An antibody Fv modelled against a bacterial acylphosphatase

The surface that the binder covers on this acylphosphatase, from a Candidatus Beckwithbacteria bacterium, comprises a glycine-rich loop, the helix that follows it, a turn between strands and the C-terminal tail. It mixes basic side chains with exposed hydrophobic ones. Every structure and effect on binding described here comes from a predictive model, not from a laboratory test.

Target sequence: MKKHLNITITGRVQGVGFRFFVKSLATKFNLSGFVKNQINGSVYLEIEGDTPNIEEFLVKIKQGPRNAKVQDFKIEEVKIKNFASFEILR

The binder consists of the variable domains of a heavy chain (HC) and a light chain (LC), each numbered sequentially rather than by an antibody scheme.

Starting sequences: VH: QVQLVQSGAEVKKPGASVKVSCRASGYNFTKFQIHWVRQAPGQGLEWMGWSNPLNGNTNYTQKFQGRVTLTTDTSINTAYMELSRLRPDDTAVYYCARIAEISGSVTGLGPWGQGTLVTVSS VL: QSVLTQPPSASGSPGQSVTISCTGTSNDVELLDFISWYQHHPGKAPKLMIYEDSKRPSGVPDRFSGSKSGNTASLTVSGLQAEDEADYYCNSEDENDNYVFGGGTKLTVL

A model of the two together, with the target as the first chain:
């Protein structure tokens, strides 16, 4: 069963390679969507794929890459948009 | 209009420190990262790092880690770049630049300050 | 190493087109995903000409165009004018979100 999640990550999350970390994990778990840095210092992503894969993905990104300090997640489930791939956006 | 105005030229001796200021106006200072880029005579642009006035986070290129300190003072909308243990090859024009937001995209640098010449000589 | 390589110089006559390349290593695919281009006239601040590979900020003439193919980004300046004589830099972010500039290209209008 596929889901679509919108996720906002706050903390020390920019300048630490977070977007590339997210793209690597999304590829590994066969998820589509995008990730971008937001002007307010947060990282925003949308992911879409099978629920078990999303659950594994969430465990990993809540830890973040080596130099990140994740303080909070905001997660919202929305309707499927049928993304074709996973991309880093600006 | 958005402006970044930098402090004036500096002449320093090797081993000293310099602190260049970058005063922002015309926008919400805490909303946007400030980047620092330098250009030595006859050389290209070299990125040094950024600071985020909202939360105090910084990112420095490895070359300058340990010698550069980027800070902001939100009470006077000013960013600072301090470079310590100066050497003659730190002679350069130092620019501050704001991160750009264009059509929802956060990419590129602009506007830029006018540049600050720092000369390091005996 | 994460390096953006540009030719040190380029030239053209008024009215002609010139293309300036910006090449990453084969291992730096992410380094080339979001190329920006800056124009730098001596004594002035750099100016953003292209962002996200091919987009122009407001106020940049459409004779400046950006493109990317494989491991190379390109800035094309058509209809060359004397005022286009400047240094041009490509720029991107590496996998650690550090900004990387190319070495720069001096464009001469003959």
């Amino acid at each position: 069963m596929k889901k679509h999640l919108n996720i906002t990550i706050t903390g020390r999350v920019q300048g630490v390679g977070f977007r590339f970390f997210v793209k690597s994990l999304a590829t590994k778990f066969n998820l589509s969507g995008f990730v971008k840095n937001q002007i307010n210092g947060s990282v925003y992503l949308e992911i879409e794929g099978d629920t078990p894969n999303i659950e594994e993905f969430l465990v990993k990104i809540k830890q973040g890459p080596r130099n990140a300090k994740v303080q909070d997640f905001k997660i919202e489930e929305v309707k499927i948009k049928n993304f074709a791939s996973f991309e880093i956006l600006r | 209009q958005v402006q970044l105005v930098q402090s004036g030229a500096e002449v320093k001796k090797p081993g000293a420190s310099v602190k260049v200021s970058c005063r922002a106006s015309g926008y919400n200072f805490t909303k946007f990262q400030i980047h620092w880029v330098r250009q030595a005579p006859g050389q290209g642009l070299e990125w040094m790092g950024w600071s985020n006035p909202l939360n105090g986070n910084t990112n420095y290129t490895q070359k300058f880690q340990g010698r550069v300190t980027l800070t902001t003072d939100t009470s006077i909308n000013t960013a600072y770049m301090e470079l310590s243990r100066l050497r003659p090859d730190d002679t350069a024009v130092y620019y501050c630049a704001r991160i750009a937001e264009i059509s929802g995209s956060v990419t590129g640098l602009g506007p830029w300050g006018q540049g600050t010449l720092v000369t390091v000589s005996s | 190493q994460s390096v953006l390589t540009q030719p040190p110089s380029a030239s053209g006559s008024p009215g002609q087109s010139v293309t300036i390349s910006c090449t990453g290593t084969s291992n730096d695919v992410e380094l080339l995903d979001f190329i920006s281009w800056y124009q730098h006239h001596p004594g002035k601040a750099p100016k953003l000409m292209i962002y996200e590979d091919s987009k122009r900020p407001s106020g940049v003439p459409d004779r400046f165009s950006g493109s990317k193919s494989g491991n190379t980004a390109s800035l094309t300046v058509s209809g060359l004018q004397a005022e286009d004589e400047a240094d041009y830099y490509c720029n991107s972010e590496d996998e650690n979100d550090n900004y990387v500039f190319g070495g720069g290209t001096k464009l001469t209008v003959l």

Initially, the HC loops meet target R12, Q14, G15, I39 and N40, while the LC loops reach target G15 to G17, R19, F20, K23 and I88 to R90. Each candidate is built on and compared with the best design so far, called the parent sequence.

HC F32D replaces a CDR-H1 ring that rests against target I39. Carrying it, the binder is predicted to bind much more weakly than the parent sequence. The aspartate only grazes I39, and neighbouring HC K31 loses its contact there. A short, charged side chain is probably a poor cover for an exposed isoleucine.

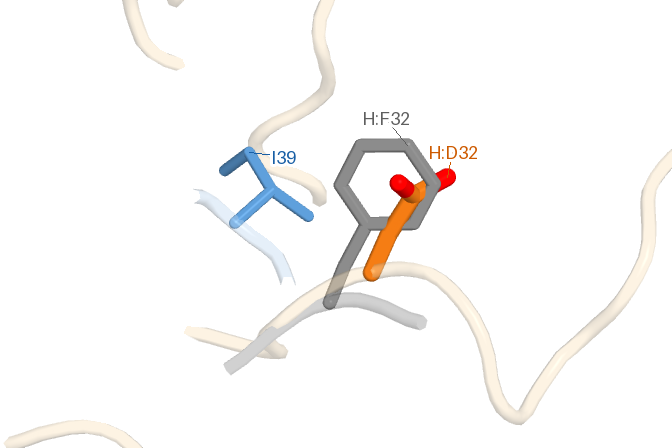
HC F32D beside target I39, with the old side chain in gray, the new one in orange and target residues in blue. Only one of the repeated predictions is pictured each time, with dashes for its possible hydrogen bonds; the description keeps to bonds found in a majority of the models.

LC E93L replaces a CDR-L3 glutamate that forms salt bridges with target R19 and R90. The modelled hold on the target becomes far looser. No reliable binding arrangement emerges, so new contacts cannot be described. Leucine cannot balance the arginines' charge, which suggests that this acid anchors the complex.

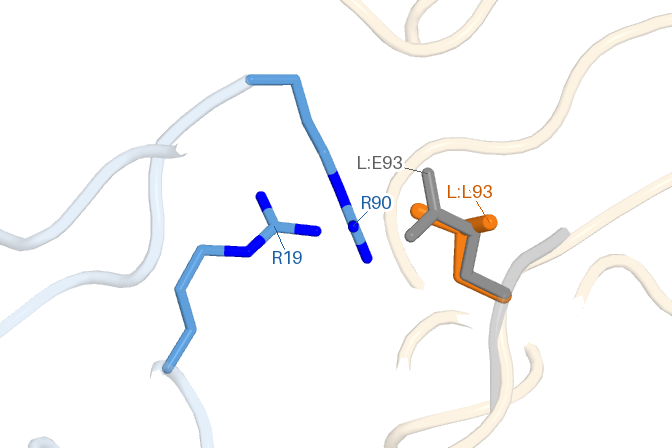
LC E93L with target R19 and R90.

HC F32W/S105E alters the ring on target I39 and a CDR-H3 serine at the fringe of target R90. Engineered into the parent sequence, the pair loosens predicted binding. The tryptophan still covers I39 and the glutamate pairs with target K36, but HC K31 slips off I39. The larger ring may disturb its loop, although the replacements are not separated here.

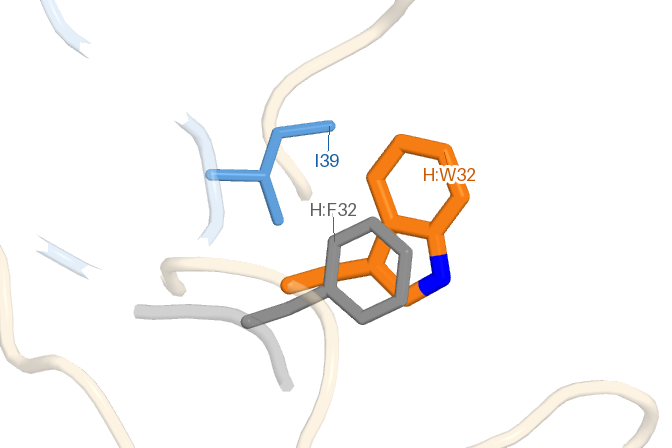
HC F32W next to target I39.

LC E52D shortens a CDR-L2 acid that only brushes target R90. Modelling suggests that the binder retains about the same affinity, and the parent sequence stays. The aspartate remains peripheral, and new hydrogen bonds to R90 from HC S105 and LC F34 bring no evident benefit. This position seems to tolerate either acid.

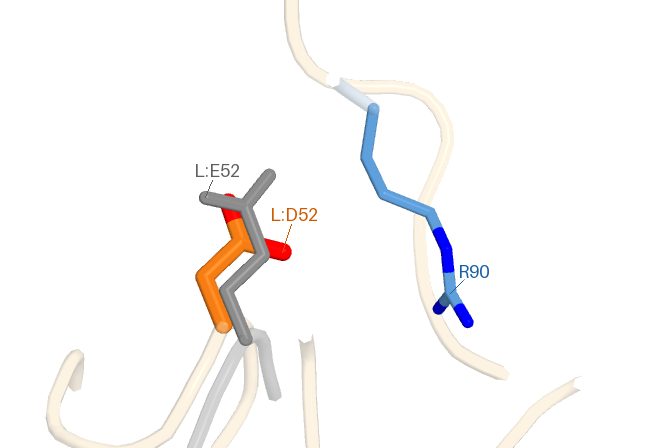
LC E52D near target R90.

HC N57Y/S105E combines the same serine replacement with one at a CDR-H2 asparagine lying lightly against target G11 and R12. Predicted affinity increases, and this candidate becomes the parent sequence. The tyrosine lies against G11 and R12, HC E105 bridges to target K36, and HC V106 and LC N91 engage target R90. A broad ring plausibly suits the exposed glycine and the arginine's long stem. Neither replacement can take sole credit, but the recurrence of S105E casts suspicion on the earlier tryptophan.

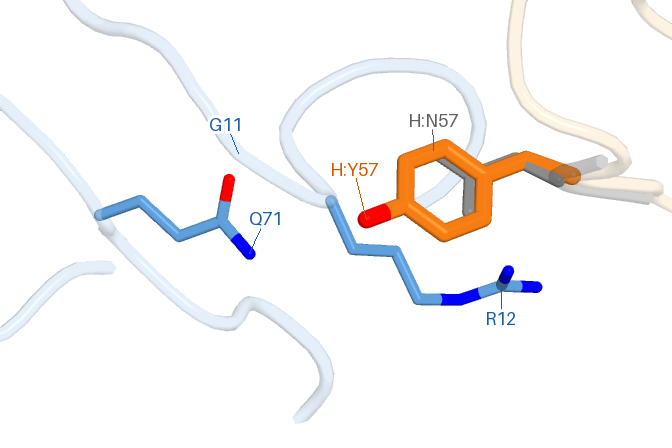
HC N57Y with target G11, R12 and Q71.

In HC Q33N/N59L with LC N91D, the original residues respectively hydrogen-bond to target Q14, rest on target G15 and hydrogen-bond to target R90. With these replacements, predicted binding is greatly impaired. The leucine keeps the G15 contact and the aspartate forms a salt bridge with R90, but HC N33 loses Q14 and HC T58 loses its backbone bond to target R12. The shorter amide may simply fail to reach, though its share of the loss is unknown.

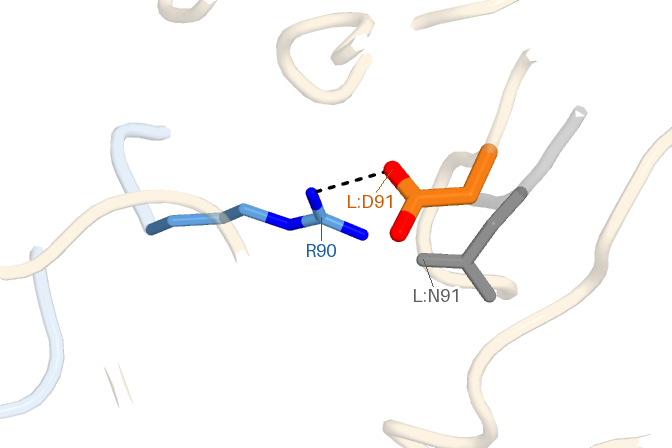
LC N91D beside target R90.

LC N96F replaces a CDR-L3 asparagine in marginal contact with target G15 and G17. The computed hold tightens, and the replacement enters the parent sequence. The ring settles on target V16 and G17, probably burying nonpolar surface that the amide left exposed. Next door, LC D97 exchanges its bonds to the backbone of those residues for one to target N37. HC V106 also meets target I39, and the HC T107 backbone bonds to target R90.

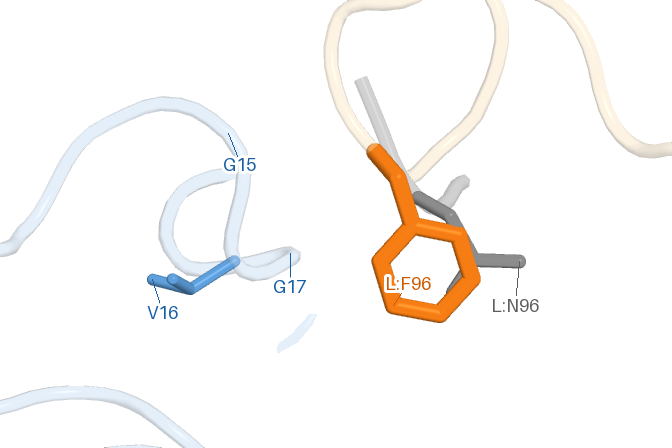
LC N96F with target G15, V16 and G17.

HC T58D/G104I changes a threonine whose backbone bonds to target R12 and a CDR-H3 glycine just reaching target I39. Introduced together, they loosen predicted binding considerably. The aspartate keeps the backbone bond and adds a salt bridge to R12, but the isoleucine finds no lasting partner. LC L32 leaves target F20 and I88, and LC S36 loses its bond to target R90. A branched residue in place of glycine may distort CDR-H3, with effects that spread to the LC.

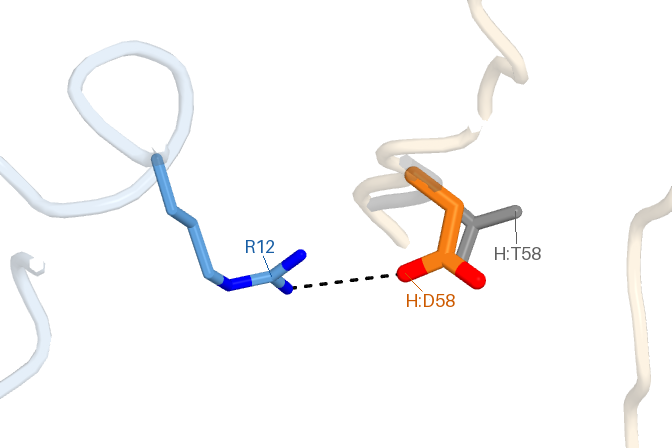
HC T58D next to target R12.

HC G104N/V106T alters that glycine and the valine that lies against target I39 and R90. The model suggests a large loss of affinity. The asparagine makes no stable contact, the threonine only skims the valine's partners, and HC T107 loses its bond to R90. Threonine has valine's shape but exchanges a methyl for a hydroxyl, so both the added polarity and the loss of glycine could contribute.

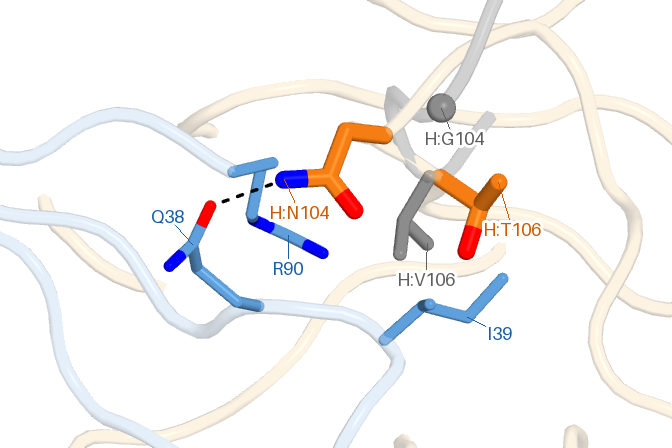
HC V106T and G104N with target Q38, I39 and R90.

HC F32Y with LC P57L/N98R changes the ring on target I39 and two residues without persistent target contacts. Predicted affinity rises, and all three are carried into the parent sequence. The tyrosine still covers I39, the new LC side chains remain out of contact, and LC Y99 gains a hydrogen bond to target R90. These contacts do not reveal which replacement helps.

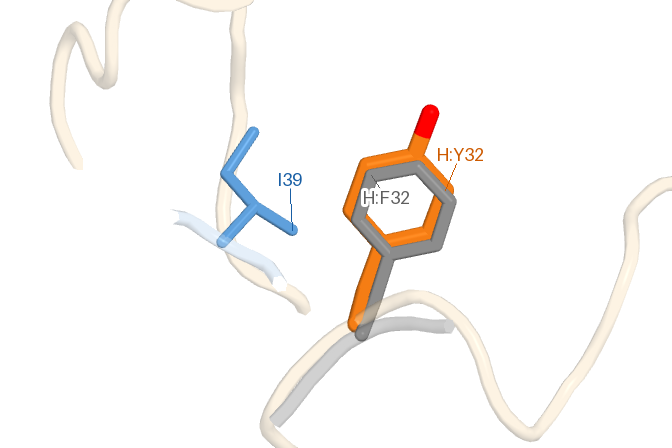
HC F32Y beside target I39.

HC N59I with LC L31R replaces residues that now only skirt target G15 and F20, respectively. Carrying both, the binder is expected to bind less well than the parent sequence. The isoleucine sits against G15, while the arginine merely brushes target I88. HC Q33 loses target Q14 and HC V106 loses target I39, so the added contact may come at the expense of established ones.

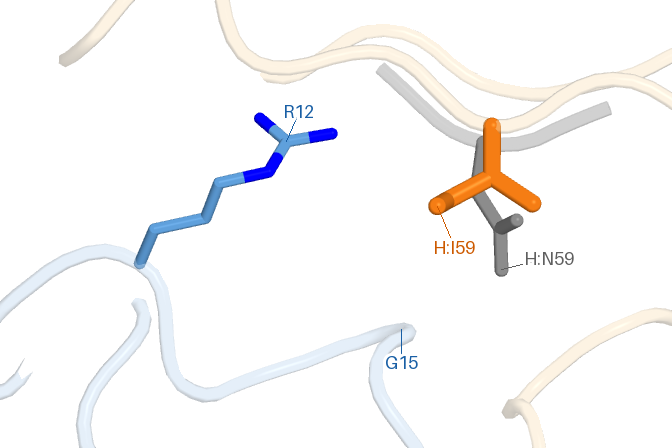
HC N59I with target R12 and G15.

HC G104S with LC E30Y/Y99W changes the glycine near target I39, a glutamate resting on target F20 and the tyrosine bonded to target R90. The modelled hold is looser. LC Y30 still meets F20, but neither the serine nor the tryptophan keeps a stable contact. HC Q33 and W50 also leave target Q14, and HC Y57 leaves target G11. Removing the tyrosine hydroxyl probably costs the R90 bond, while the more distant losses have no clear cause.

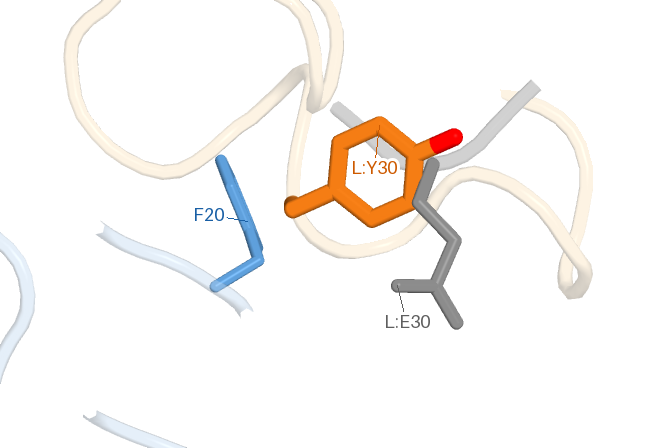
LC E30Y beside target F20, with the old binder superimposed on the new pose.

HC K31F/Y32R/N52V replaces a lysine at the edge of target I39, the tyrosine covering it and an asparagine lightly touching target I39, N40 and G41. Placed in the parent sequence, the set weakens predicted binding. The phenylalanine stays marginal, the arginine lies along I39, the valine loses contact, and the bridge from HC E105 to target K36 disappears. An arginine may be less suitable than a ring on this basic target, but it is not tested alone.

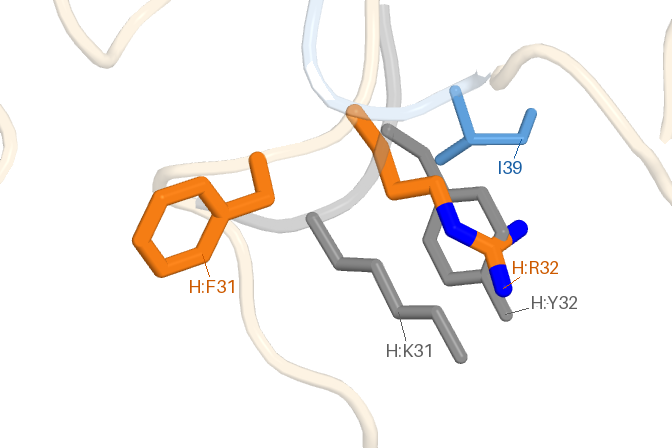
HC Y32R and K31F with target I39.

HC G104S with LC E93D alters the glycine near target I39 and shortens the acid paired with target R19 and R90. Modelling indicates that the binder loses affinity. Both salt bridges survive and the serine grazes target K36 and I39, yet HC Y57 again leaves target G11. Either the shorter acid or the serine could be responsible. All candidates that replace HC G104 fare worse, though each also carries other replacements.

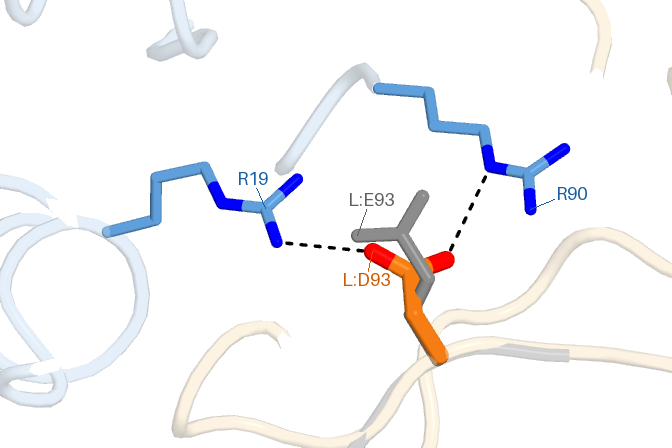
LC E93D with target R19 and R90.

In LC F34A/S36F/E95L, the original residues respectively cover target L89 and R90, hydrogen-bond to R90 and rest on target F20. Predicted affinity falls far below that of the parent sequence. The alanine scarcely reaches R90, the new phenylalanine contacts it without the hydrogen bond, and the leucine stays on F20. HC E105, HC T107 and LC E30 also lose interactions. The likeliest explanation is a disrupted fit around the target's tail.

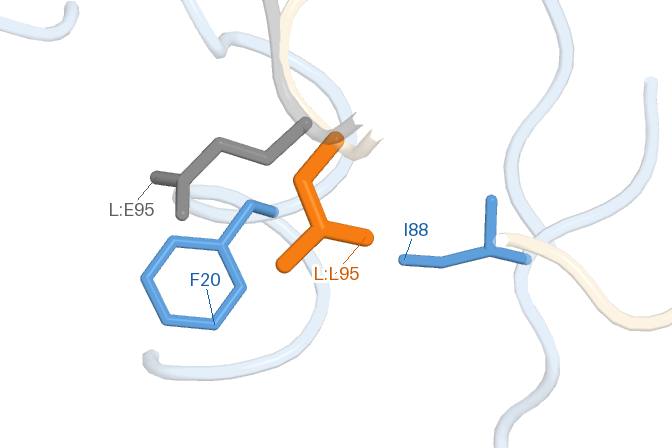
LC E95L with target F20 and I88.

HC E105D with LC E93L/F96N shortens the acid paired with target K36, removes the one paired with target R19 and R90, and reverts the ring on target V16 and G17. With this combination, predicted binding is severely impaired. The model finds no dependable arrangement of the complex. Since LC E93L does the same alone, it is probably sufficient, and little can be learned about the other two.

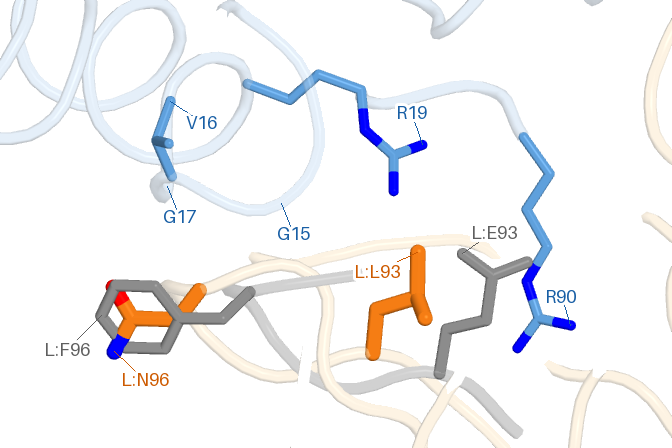
LC F96N and E93L with target G15, V16, G17, R19 and R90.

HC Y57F removes the hydroxyl from the ring lying against target G11 and R12. The computed hold is neither appreciably tighter nor looser, and the tyrosine is kept. Phenylalanine makes the same contacts, suggesting that the hydroxyl adds little to what the ring provides.

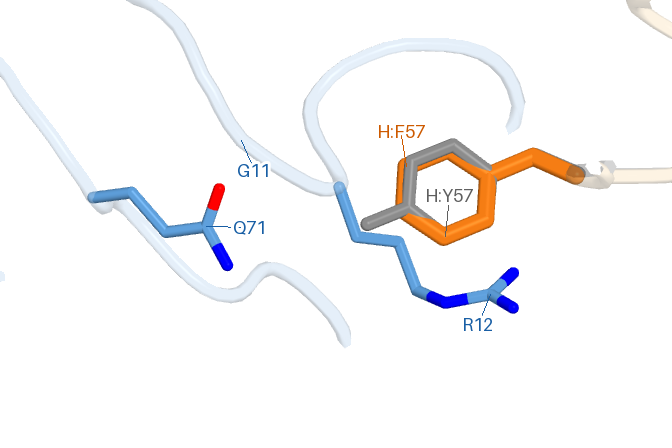
HC Y57F with target G11, R12 and Q71.

The best design overall carries HC F32Y/N57Y/S105E and LC P57L/N96F/N98R. It is predicted to bind far better than the starting antibody, and its interface is modelled with confidence.

Final sequences: VH: QVQLVQSGAEVKKPGASVKVSCRASGYNFTKYQIHWVRQAPGQGLEWMGWSNPLNGYTNYTQKFQGRVTLTTDTSINTAYMELSRLRPDDTAVYYCARIAEISGEVTGLGPWGQGTLVTVSS VL: QSVLTQPPSASGSPGQSVTISCTGTSNDVELLDFISWYQHHPGKAPKLMIYEDSKRLSGVPDRFSGSKSGNTASLTVSGLQAEDEADYYCNSEDEFDRYVFGGGTKLTVL

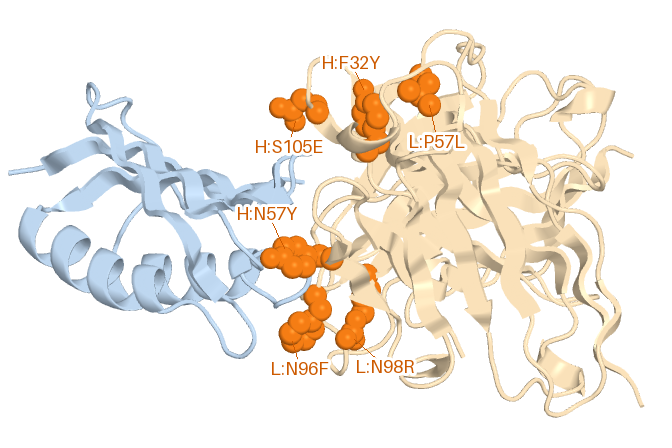
The final complex, with the target in pale blue, the binder in pale orange and side chains that differ from the start as orange spheres.

For this target, the predictions favor acids facing its basic residues, above all glutamate at LC 93 between target R19 and R90. LC D97 also pairs with R19, and HC E105 with target K36. They favor aromatic cover on the glycine-rich loop, with phenylalanine at LC 96 over target V16 and G17 and either tyrosine or phenylalanine at HC 57 over target G11 and R12. Target I39 appears best served by tyrosine or phenylalanine at HC 32 together with valine at HC 106.

With less certainty, because the evidence comes from combined replacements, they favor keeping HC Q33 for target Q14, glycine at HC 104, and LC F34, S36 and Y99 around the target's tail. The clearest things to avoid are leucine at LC 93 and aspartate at HC 32. Added salt bridges or hydrophobic contacts are also not enough to raise predicted affinity in candidates that give up established interactions.